Biochemist: The target is the PfpI endopeptidase domain of DJ-1 protein homolog F from Arabidopsis thaliana.

Target sequence: TSLLFLIGDCVEDYSINVPFKAFQALGCKVDAVTPTKKRGEKCATIVHDLEDGRQLPTEKFGHNFYVTVAWDDVSVDDYDCIVVPGGRSPELLVMNPKAVELVRKFVEKGKFVAAIGMGNWLLAATGALKKKRCASSYGTKVAVKVAGGEIVESERCVTDDKLVTAASTSDLPAFLYALSTALG

Starting minibinder sequence: GEVLEELEEIEEEIEELESVEEAEALIDKLKRVLEKTSFSPEVKRFIGRFGRRMIRRAAAKLDDEERKEIMVLVVRAFVRAAREVAREEEENN

Here is the predicted structure of the unmutated complex.
Amino acid sequence: TSLLFLIGDCVEDYSINVPFKAFQALGCKVDAVTPTKKRGEKCATIVHDLEDGRQLPTEKFGHNFYVTVAWDDVSVDDYDCIVVPGGRSPELLVMNPKAVELVRKFVEKGKFVAAIGMGNWLLAATGALKKKRCASSYGTKVAVKVAGGEIVESERCVTDDKLVTAASTSDLPAFLYALSTALG
Amino acid sequence: GEVLEELEEIEEEIEELESVEEAEALIDKLKRVLEKTSFSPEVKRFIGRFGRRMIRRAAAKLDDEERKEIMVLVVRAFVRAAREVAREEEENN
């Protein structure tokens, strides 16, 4: 089983590190890629915390993360799943046609596509959510609805065929469960 | 409440993890706290099994520093998830 994580600068620290390292420890092939950096180069990571009384999270730097594969070496056929973590990196990735096209290729090839938190924003932009049942964070609901996704308000992690979506990093346990079950 | 206080205790214990045995015990403690939350039984069982599996594979394959990093990361992420659920339950009551 093999997973490709599509990341960029300011990717959310838990949403990249937890699934990446968890599946790596389970013996899966896991890679992280971004269109604008070479293998071994660093992406800054951020941690989002929602403190009591706030409507939006605070943001601080995390542990960083390193690209493991060069963009030009990526083949969709080498992976079972593409995962889009949260944070601020989806803001950059959605502006990059290469990133959008890569996600679309995974969809076209019938591969699993997964996103958590703000990663759902990138999926919305790719058209991957059209007529799909989804989880969504508060910050992505409008984008998901505009893209034609059907938000399941009562569920924080949703699997619809080959699409797995989770609302936030507090849903990482459910996200890992859903991915493990789907890919198993 | 009581769940949130127990989770704080677990977070403090994470900082002191030195061994696989301690990490497994902490996963067991977390699982008992999760029995007081609205996570589904399937997810609660997965957390326990997945956490132990990861710790054991890390012990078999990674050096001490990498093992500790993975143990801390996984337990902390699950505790953060549990805190969010517990806070939502208190707000809805």

Structural biologist: All structures and effects on binding here are computed rather than measured, reflecting how a prediction model judges the interface.

Biochemist: The first trial is F50D, in the binder's helix 3. Is predicted binding tighter or looser?

Structural biologist: Neither, really, so the starting sequence remains the working design. Neither version can be placed reliably on the target, so I can't say what either side chain touches.

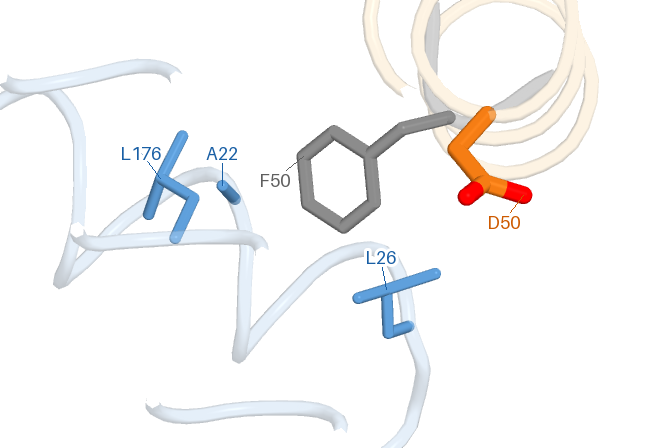
Close-up of F50D, with the old side chain in gray, the new one in orange and target residues A22, L26 and L176 in blue. Here and below, any dashes link polar atoms that lie close in one sampled model; the text follows the consensus of the predictions, so the two can differ.

Biochemist: What would you expect R80V, in helix 4, to do to the strength of binding?

Structural biologist: Probably weaken it. A long, positive side chain becomes short and hydrophobic, but without a dependable pose I can't tie the loss to a contact.

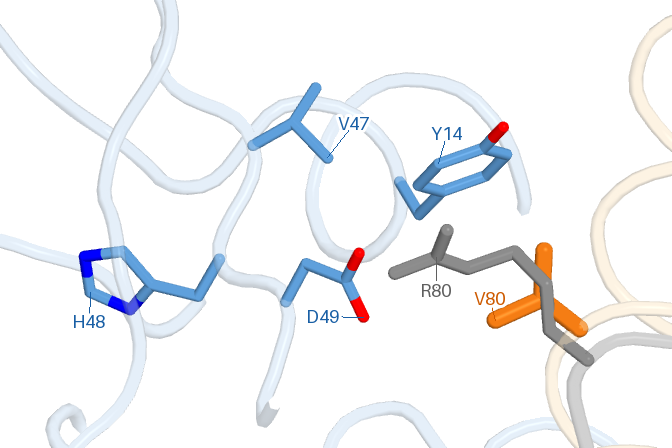
R80V with target residues Y14, V47, H48 and D49.

Biochemist: Does E42W, in helix 3, give better predicted affinity than the working design has?

Structural biologist: No, poorer predicted affinity. It trades a negative charge for a bulky aromatic ring, though the binder's placement is too uncertain to show why that hurts.

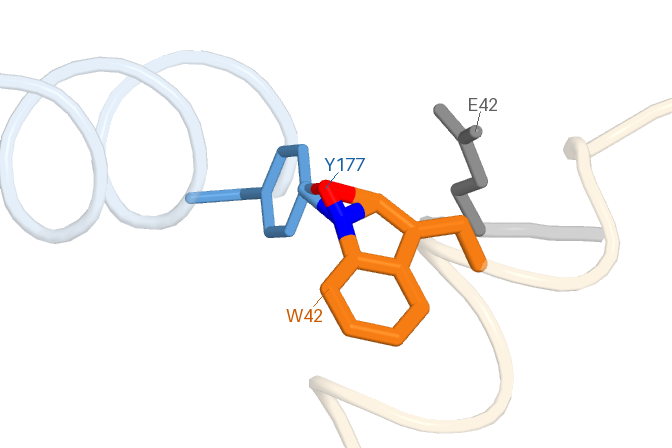
E42W with target residue Y177.

Biochemist: Tell me whether A81S, in helix 4, leaves modelled binding better or worse.

Structural biologist: Neither; it looks about equal in the model. Serine adds only a hydroxyl group, and the binder still has no settled position.

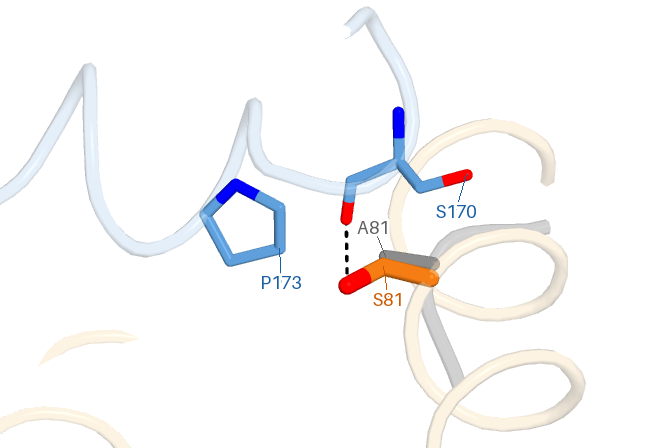
A81S with target residues S170 and P173.

Biochemist: I'm deciding whether to order R87A, also in helix 4. Is it expected to bind better or worse?

Structural biologist: Probably worse, though that prediction carries some doubt. Alanine gives up arginine's charge and reach, but there are no trustworthy contacts to interpret.

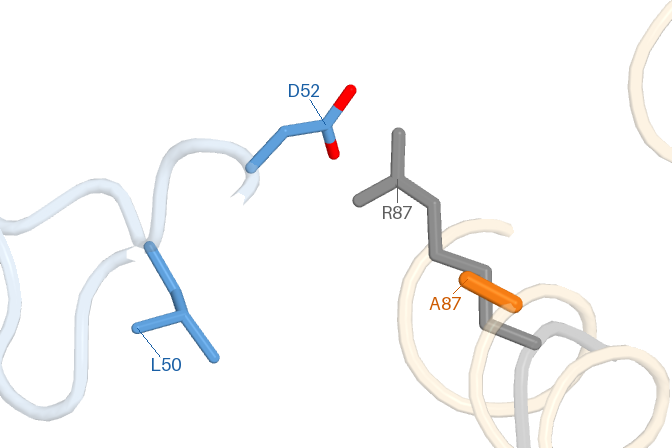
R87A with target residues L50 and D52.

Biochemist: With M54V, in helix 3, is predicted binding tightened or loosened?

Structural biologist: M54 has no contacts I can trust, but with valine the predicted binding is greatly tightened. The binder now takes a defined position, with V54 against target A22 and L26. I infer that a compact hydrophobic side chain fits this patch of target helix better than a long methionine. M54V enters the working design.

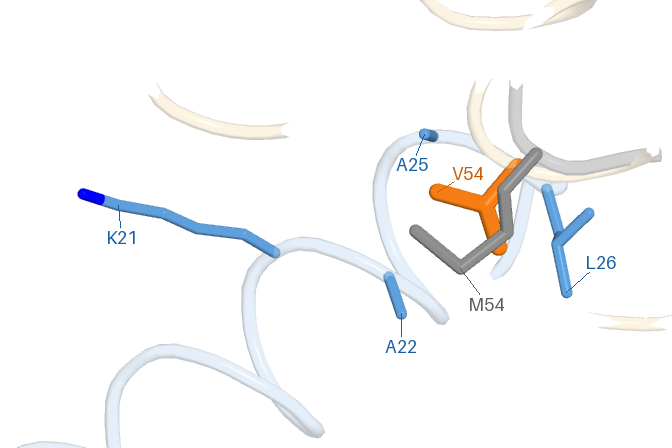
M54V with target residues K21, A22, A25 and L26.

Biochemist: Binder K61, in helix 3, only grazes target A25 and G27. Tighter or looser in the model after K61N?

Structural biologist: Neither, really, so lysine stays. Asparagine still brushes target A25, while binder A77 loses its contact with target Y14. Position 61 seems too peripheral for this swap to matter much.

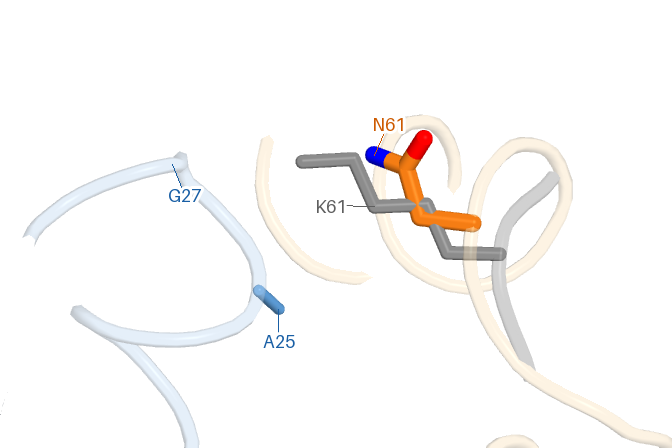
K61N with target residues A25 and G27.

Biochemist: Binder V43, in helix 3, rests against target P173 and A174. What would you expect from V43Y?

Structural biologist: I'd expect much weaker binding. Tyrosine touches the same residues, but binder F46, R57 and A77 lose contacts with target S180, L26 and Y14, respectively. New contacts elsewhere, including hydrogen bonds from binder E42 to target Y177 and binder R76 to target Y14, don't compensate. The large ring probably shifts how the binder sits.

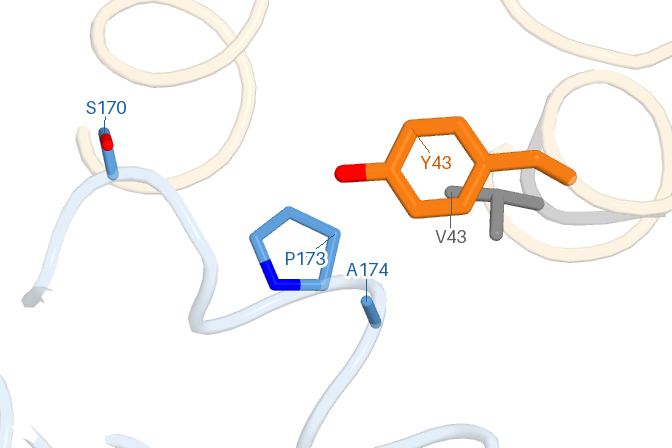
V43Y with target residues S170, P173 and A174.

Biochemist: Binder F39 lies in a loop and makes no consistent target contact. Does F39Y give better predicted affinity?

Structural biologist: Yes, slightly better in the model, and it joins M54V in the working design. Tyrosine lightly brushes target S170 and P173. Its hydroxyl may supply a little extra reach at the rim, though such faint contacts are thin evidence.

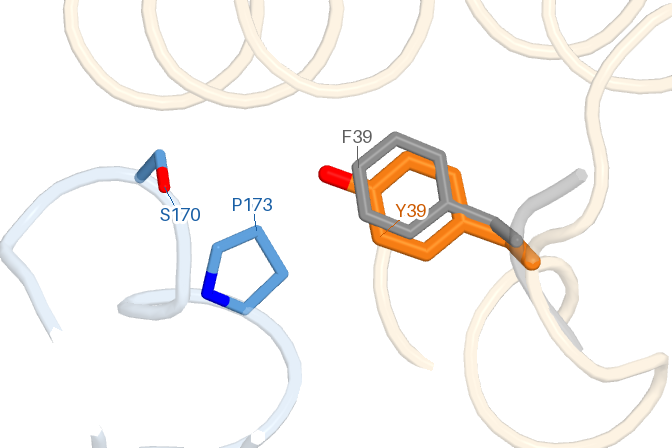
F39Y with target residues S170 and P173.

Biochemist: Binder V43 still sits on target P173 and A174. Tell me whether V43E leaves binding better or worse.

Structural biologist: Neither; predicted binding is about equal, and valine stays. Glutamate exchanges that packing for a salt bridge to target R156. Binder R57 gains contact with target A25, while binder E42 and F46 lose target Y177 and S180, respectively. The charge pair may offset the lost packing, so this position needn't be hydrophobic.

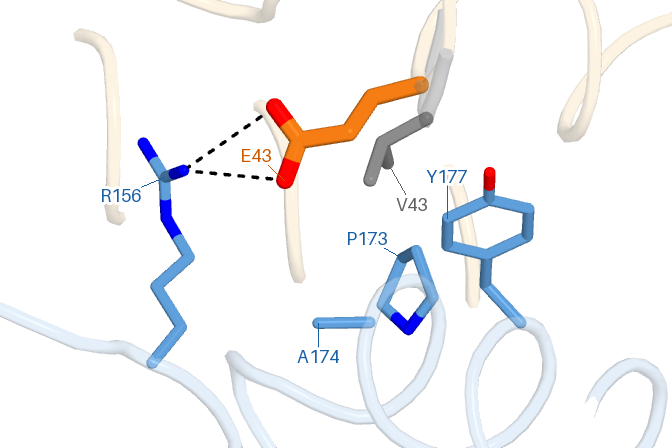
V43E with target residues R156, P173, A174 and Y177.

Biochemist: Binder F46, in helix 3, lies against target L176, Y177 and S180. If I order F46V, should I expect better or worse binding?

Structural biologist: Worse; predicted binding drops sharply. Valine reaches only target Y177. Binder E42 loses target Y177 and binder V43 loses target P173 and A174, although binder E69 gains packing against target K21. The broad phenyl ring seems to anchor this stretch of helix, holding its neighbours in place too.

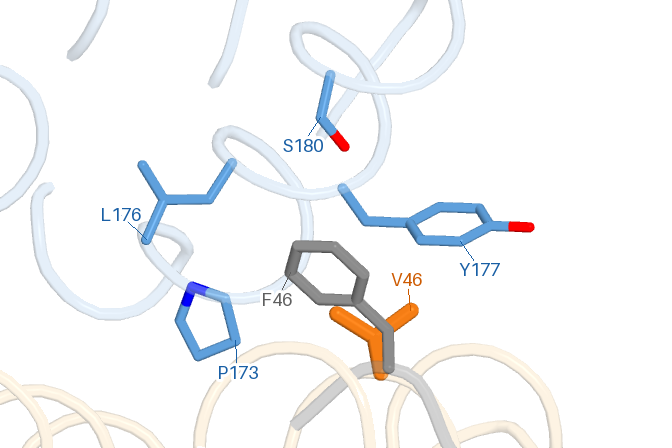
F46V with target residues P173, L176, Y177 and S180.

Biochemist: Binder R87 now forms a hydrogen bond to the backbone of target L50 and a salt bridge with target D52. With R87D, is binding tightened or loosened?

Structural biologist: Loosened, by the look of the prediction. Aspartate holds no lasting contact with the target. It is shorter and shares the charge of target D52, which suggests that reach and positive charge matter here. That also fits the probable loss with alanine.

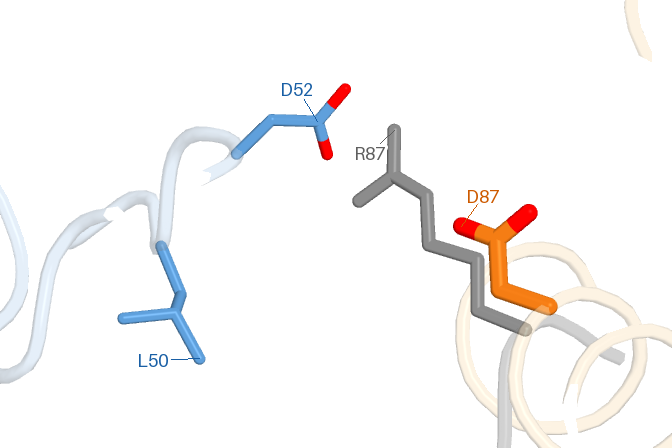
R87D with target residues L50 and D52.

Biochemist: Binder R57, in helix 3, leans on target L26. Tighter or looser binding after R57H?

Structural biologist: Looser, according to the model. Yet histidine touches both target A25 and L26 and forms a hydrogen bond to the A25 backbone. The contacts don't explain this loss.

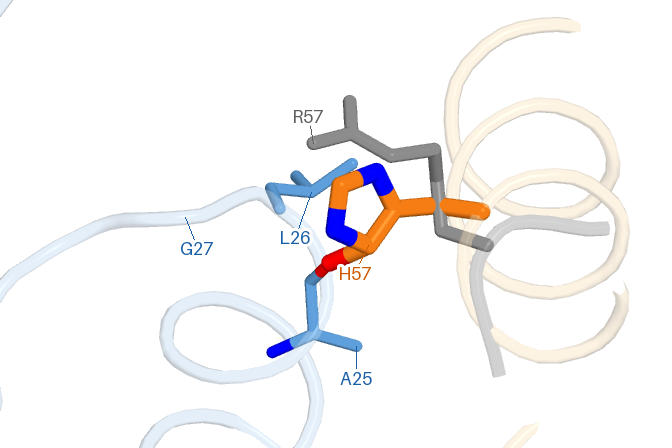
R57H with target residues A25, L26 and G27.

Biochemist: Binder R80 now lies against target Y14, with a hydrogen bond to the target's H48 backbone and a salt bridge to its D49. What would you expect R80W to do?

Structural biologist: I'd expect it to weaken binding a great deal. Tryptophan keeps target Y14 and reaches T169 and S170, and binder R57 picks up target A25, but both polar links are gone. Valine also fares worse here, so hydrophobic contact seems a poor substitute for arginine's charged tip.

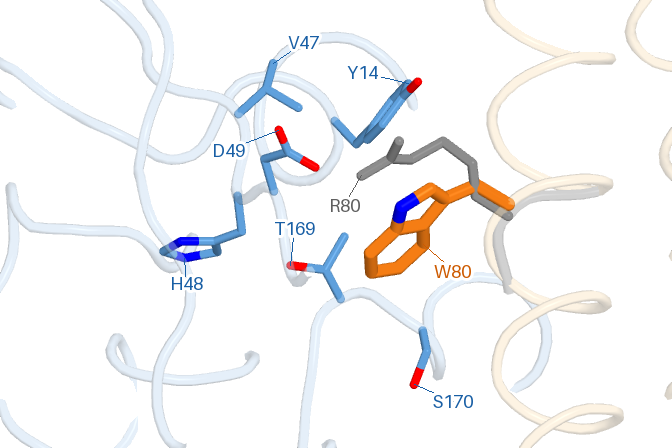
R80W with target residues Y14, H48, D49, T169 and S170.

Biochemist: Binder V54 nestles against target A22 and L26. Does V54I give better affinity than the working design has?

Structural biologist: No, poorer predicted affinity. Isoleucine keeps both partners, and binder R87 gains packing against target D52, so no lost contact accounts for it. My inference is that the space is too snug for an extra carbon, consistent with valine outperforming methionine.

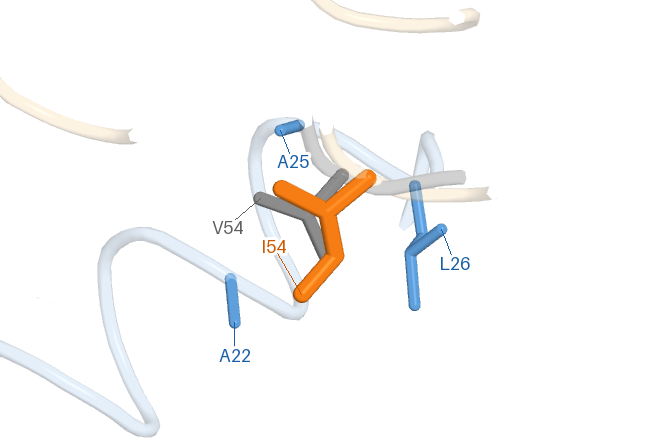
V54I with target residues A22, A25 and L26.

Biochemist: Binder V74, in helix 4, has no persistent contact with the target. Tell me whether V74M leaves binding better or worse.

Structural biologist: Slightly better in the prediction, so V74M joins the working design. Methionine makes no stable target contact either, but binder F50 now reaches target F23. The effect may be indirect, with the longer side chain adjusting the packing between the binder's helices.

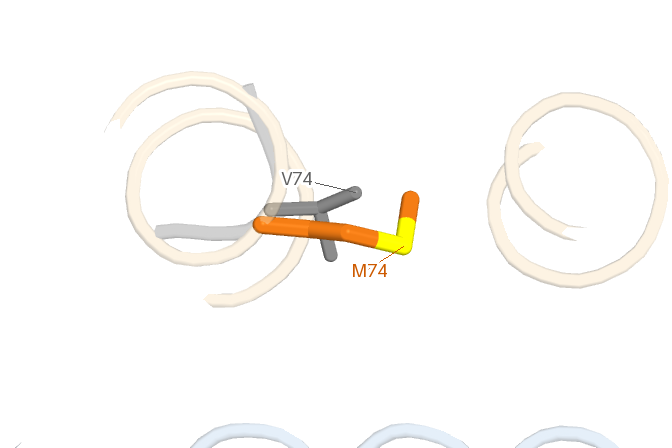
V74M, with no target residue close enough to be drawn.

Biochemist: Binder I70, in helix 4, rests on target K21. I'm considering ordering I70D. Is it predicted to bind better or worse?

Structural biologist: Worse; predicted binding drops steeply, even though aspartate forms a salt bridge with target K21. Binder V54 leaves target A22 and L26 for A25, which binder R57 also engages, and binder F50 loses target F23. Isoleucine may cover the hydrocarbon stem of the lysine, and putting a charge there seems to disturb the hydrophobic packing nearby.

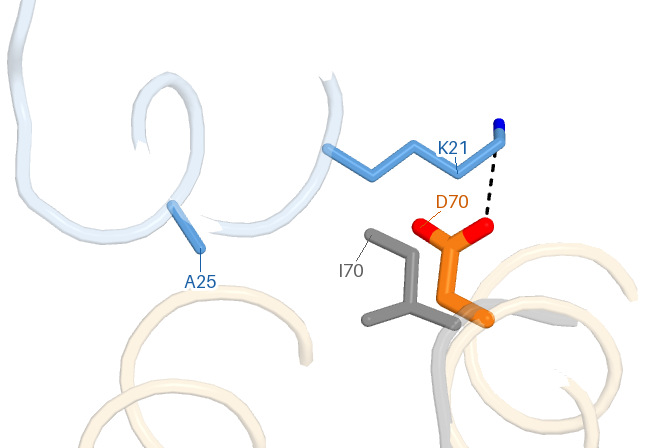
I70D with target residues K21 and A25.

Biochemist: In the working design, V54 contacts target A22 and L26. With V54M, is binding tightened or loosened?

Structural biologist: Greatly loosened, going by the prediction. Methionine keeps target A22 but loses L26. Binder F50 comes off target F23 and L176, and binder E69 loses its salt bridge to target K21. Binder M74 gains target V18 and binder E84 bonds to the target's S170 backbone, without making up the difference. This reversal supports the idea that a long side chain here keeps the binder from seating closely.

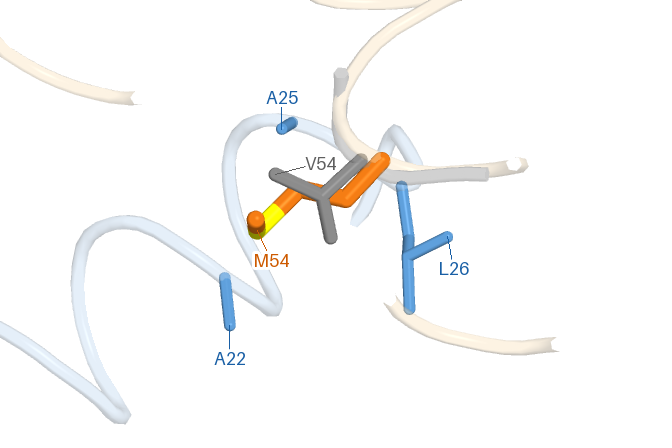
V54M with target residues A22, A25 and L26.

Biochemist: Which design comes out best overall?

Structural biologist: The one carrying M54V, F39Y and V74M. Its predicted binding is far better than that of the starting design, and its modelled interface is moderately confident.

Final sequence: GEVLEELEEIEEEIEELESVEEAEALIDKLKRVLEKTSYSPEVKRFIGRFGRRVIRRAAAKLDDEERKEIMVLMVRAFVRAAREVAREEEENN

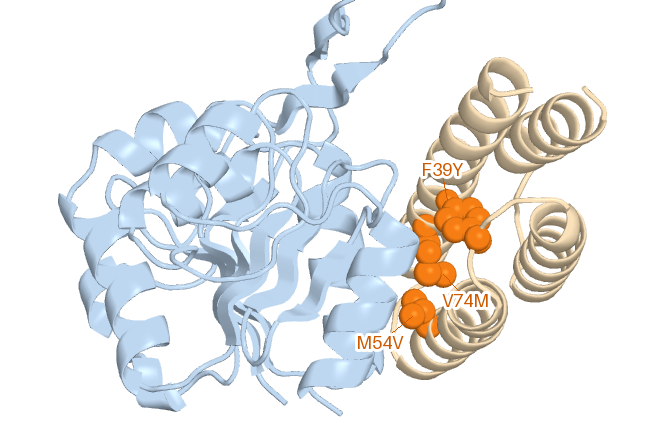
The whole final complex, with the target in pale blue, the binder in pale orange and the side chains that differ from the start as orange spheres.

Biochemist: So what does this target want from a binder?

Structural biologist: The predictions favor two helices carrying hydrophobic side chains of closely matched size. On binder helix 3, that means a compact valine at 54 against target A22 and L26, and a broad phenylalanine at 46 across target L176, Y177 and S180. Between them, binder F50 spans target A22, F23, L26 and L176. Its neutral swap to aspartate comes from a design with no reliable pose, so it says little about this interface. Binder position 43 accepts either valine on target P173 and A174 or glutamate paired with target R156.

On binder helix 4, the predictions favor isoleucine at 70 against target K21, and arginines at 80 and 87 for target D49, D52 and the nearby backbone. Binder L73, R76 and A77 also gather around target Y14, though no trial changes them. Tyrosine at binder position 39 and methionine at 74 each add a slight predicted gain.

In the binder, the predictions argue against side chains larger than valine at 54, bulky rings at 42, 43 or 80, a small residue at 46, histidine at 57 and aspartate at 70 or 87. They also suggest judging any new hydrogen bond or salt bridge by the packing it costs elsewhere.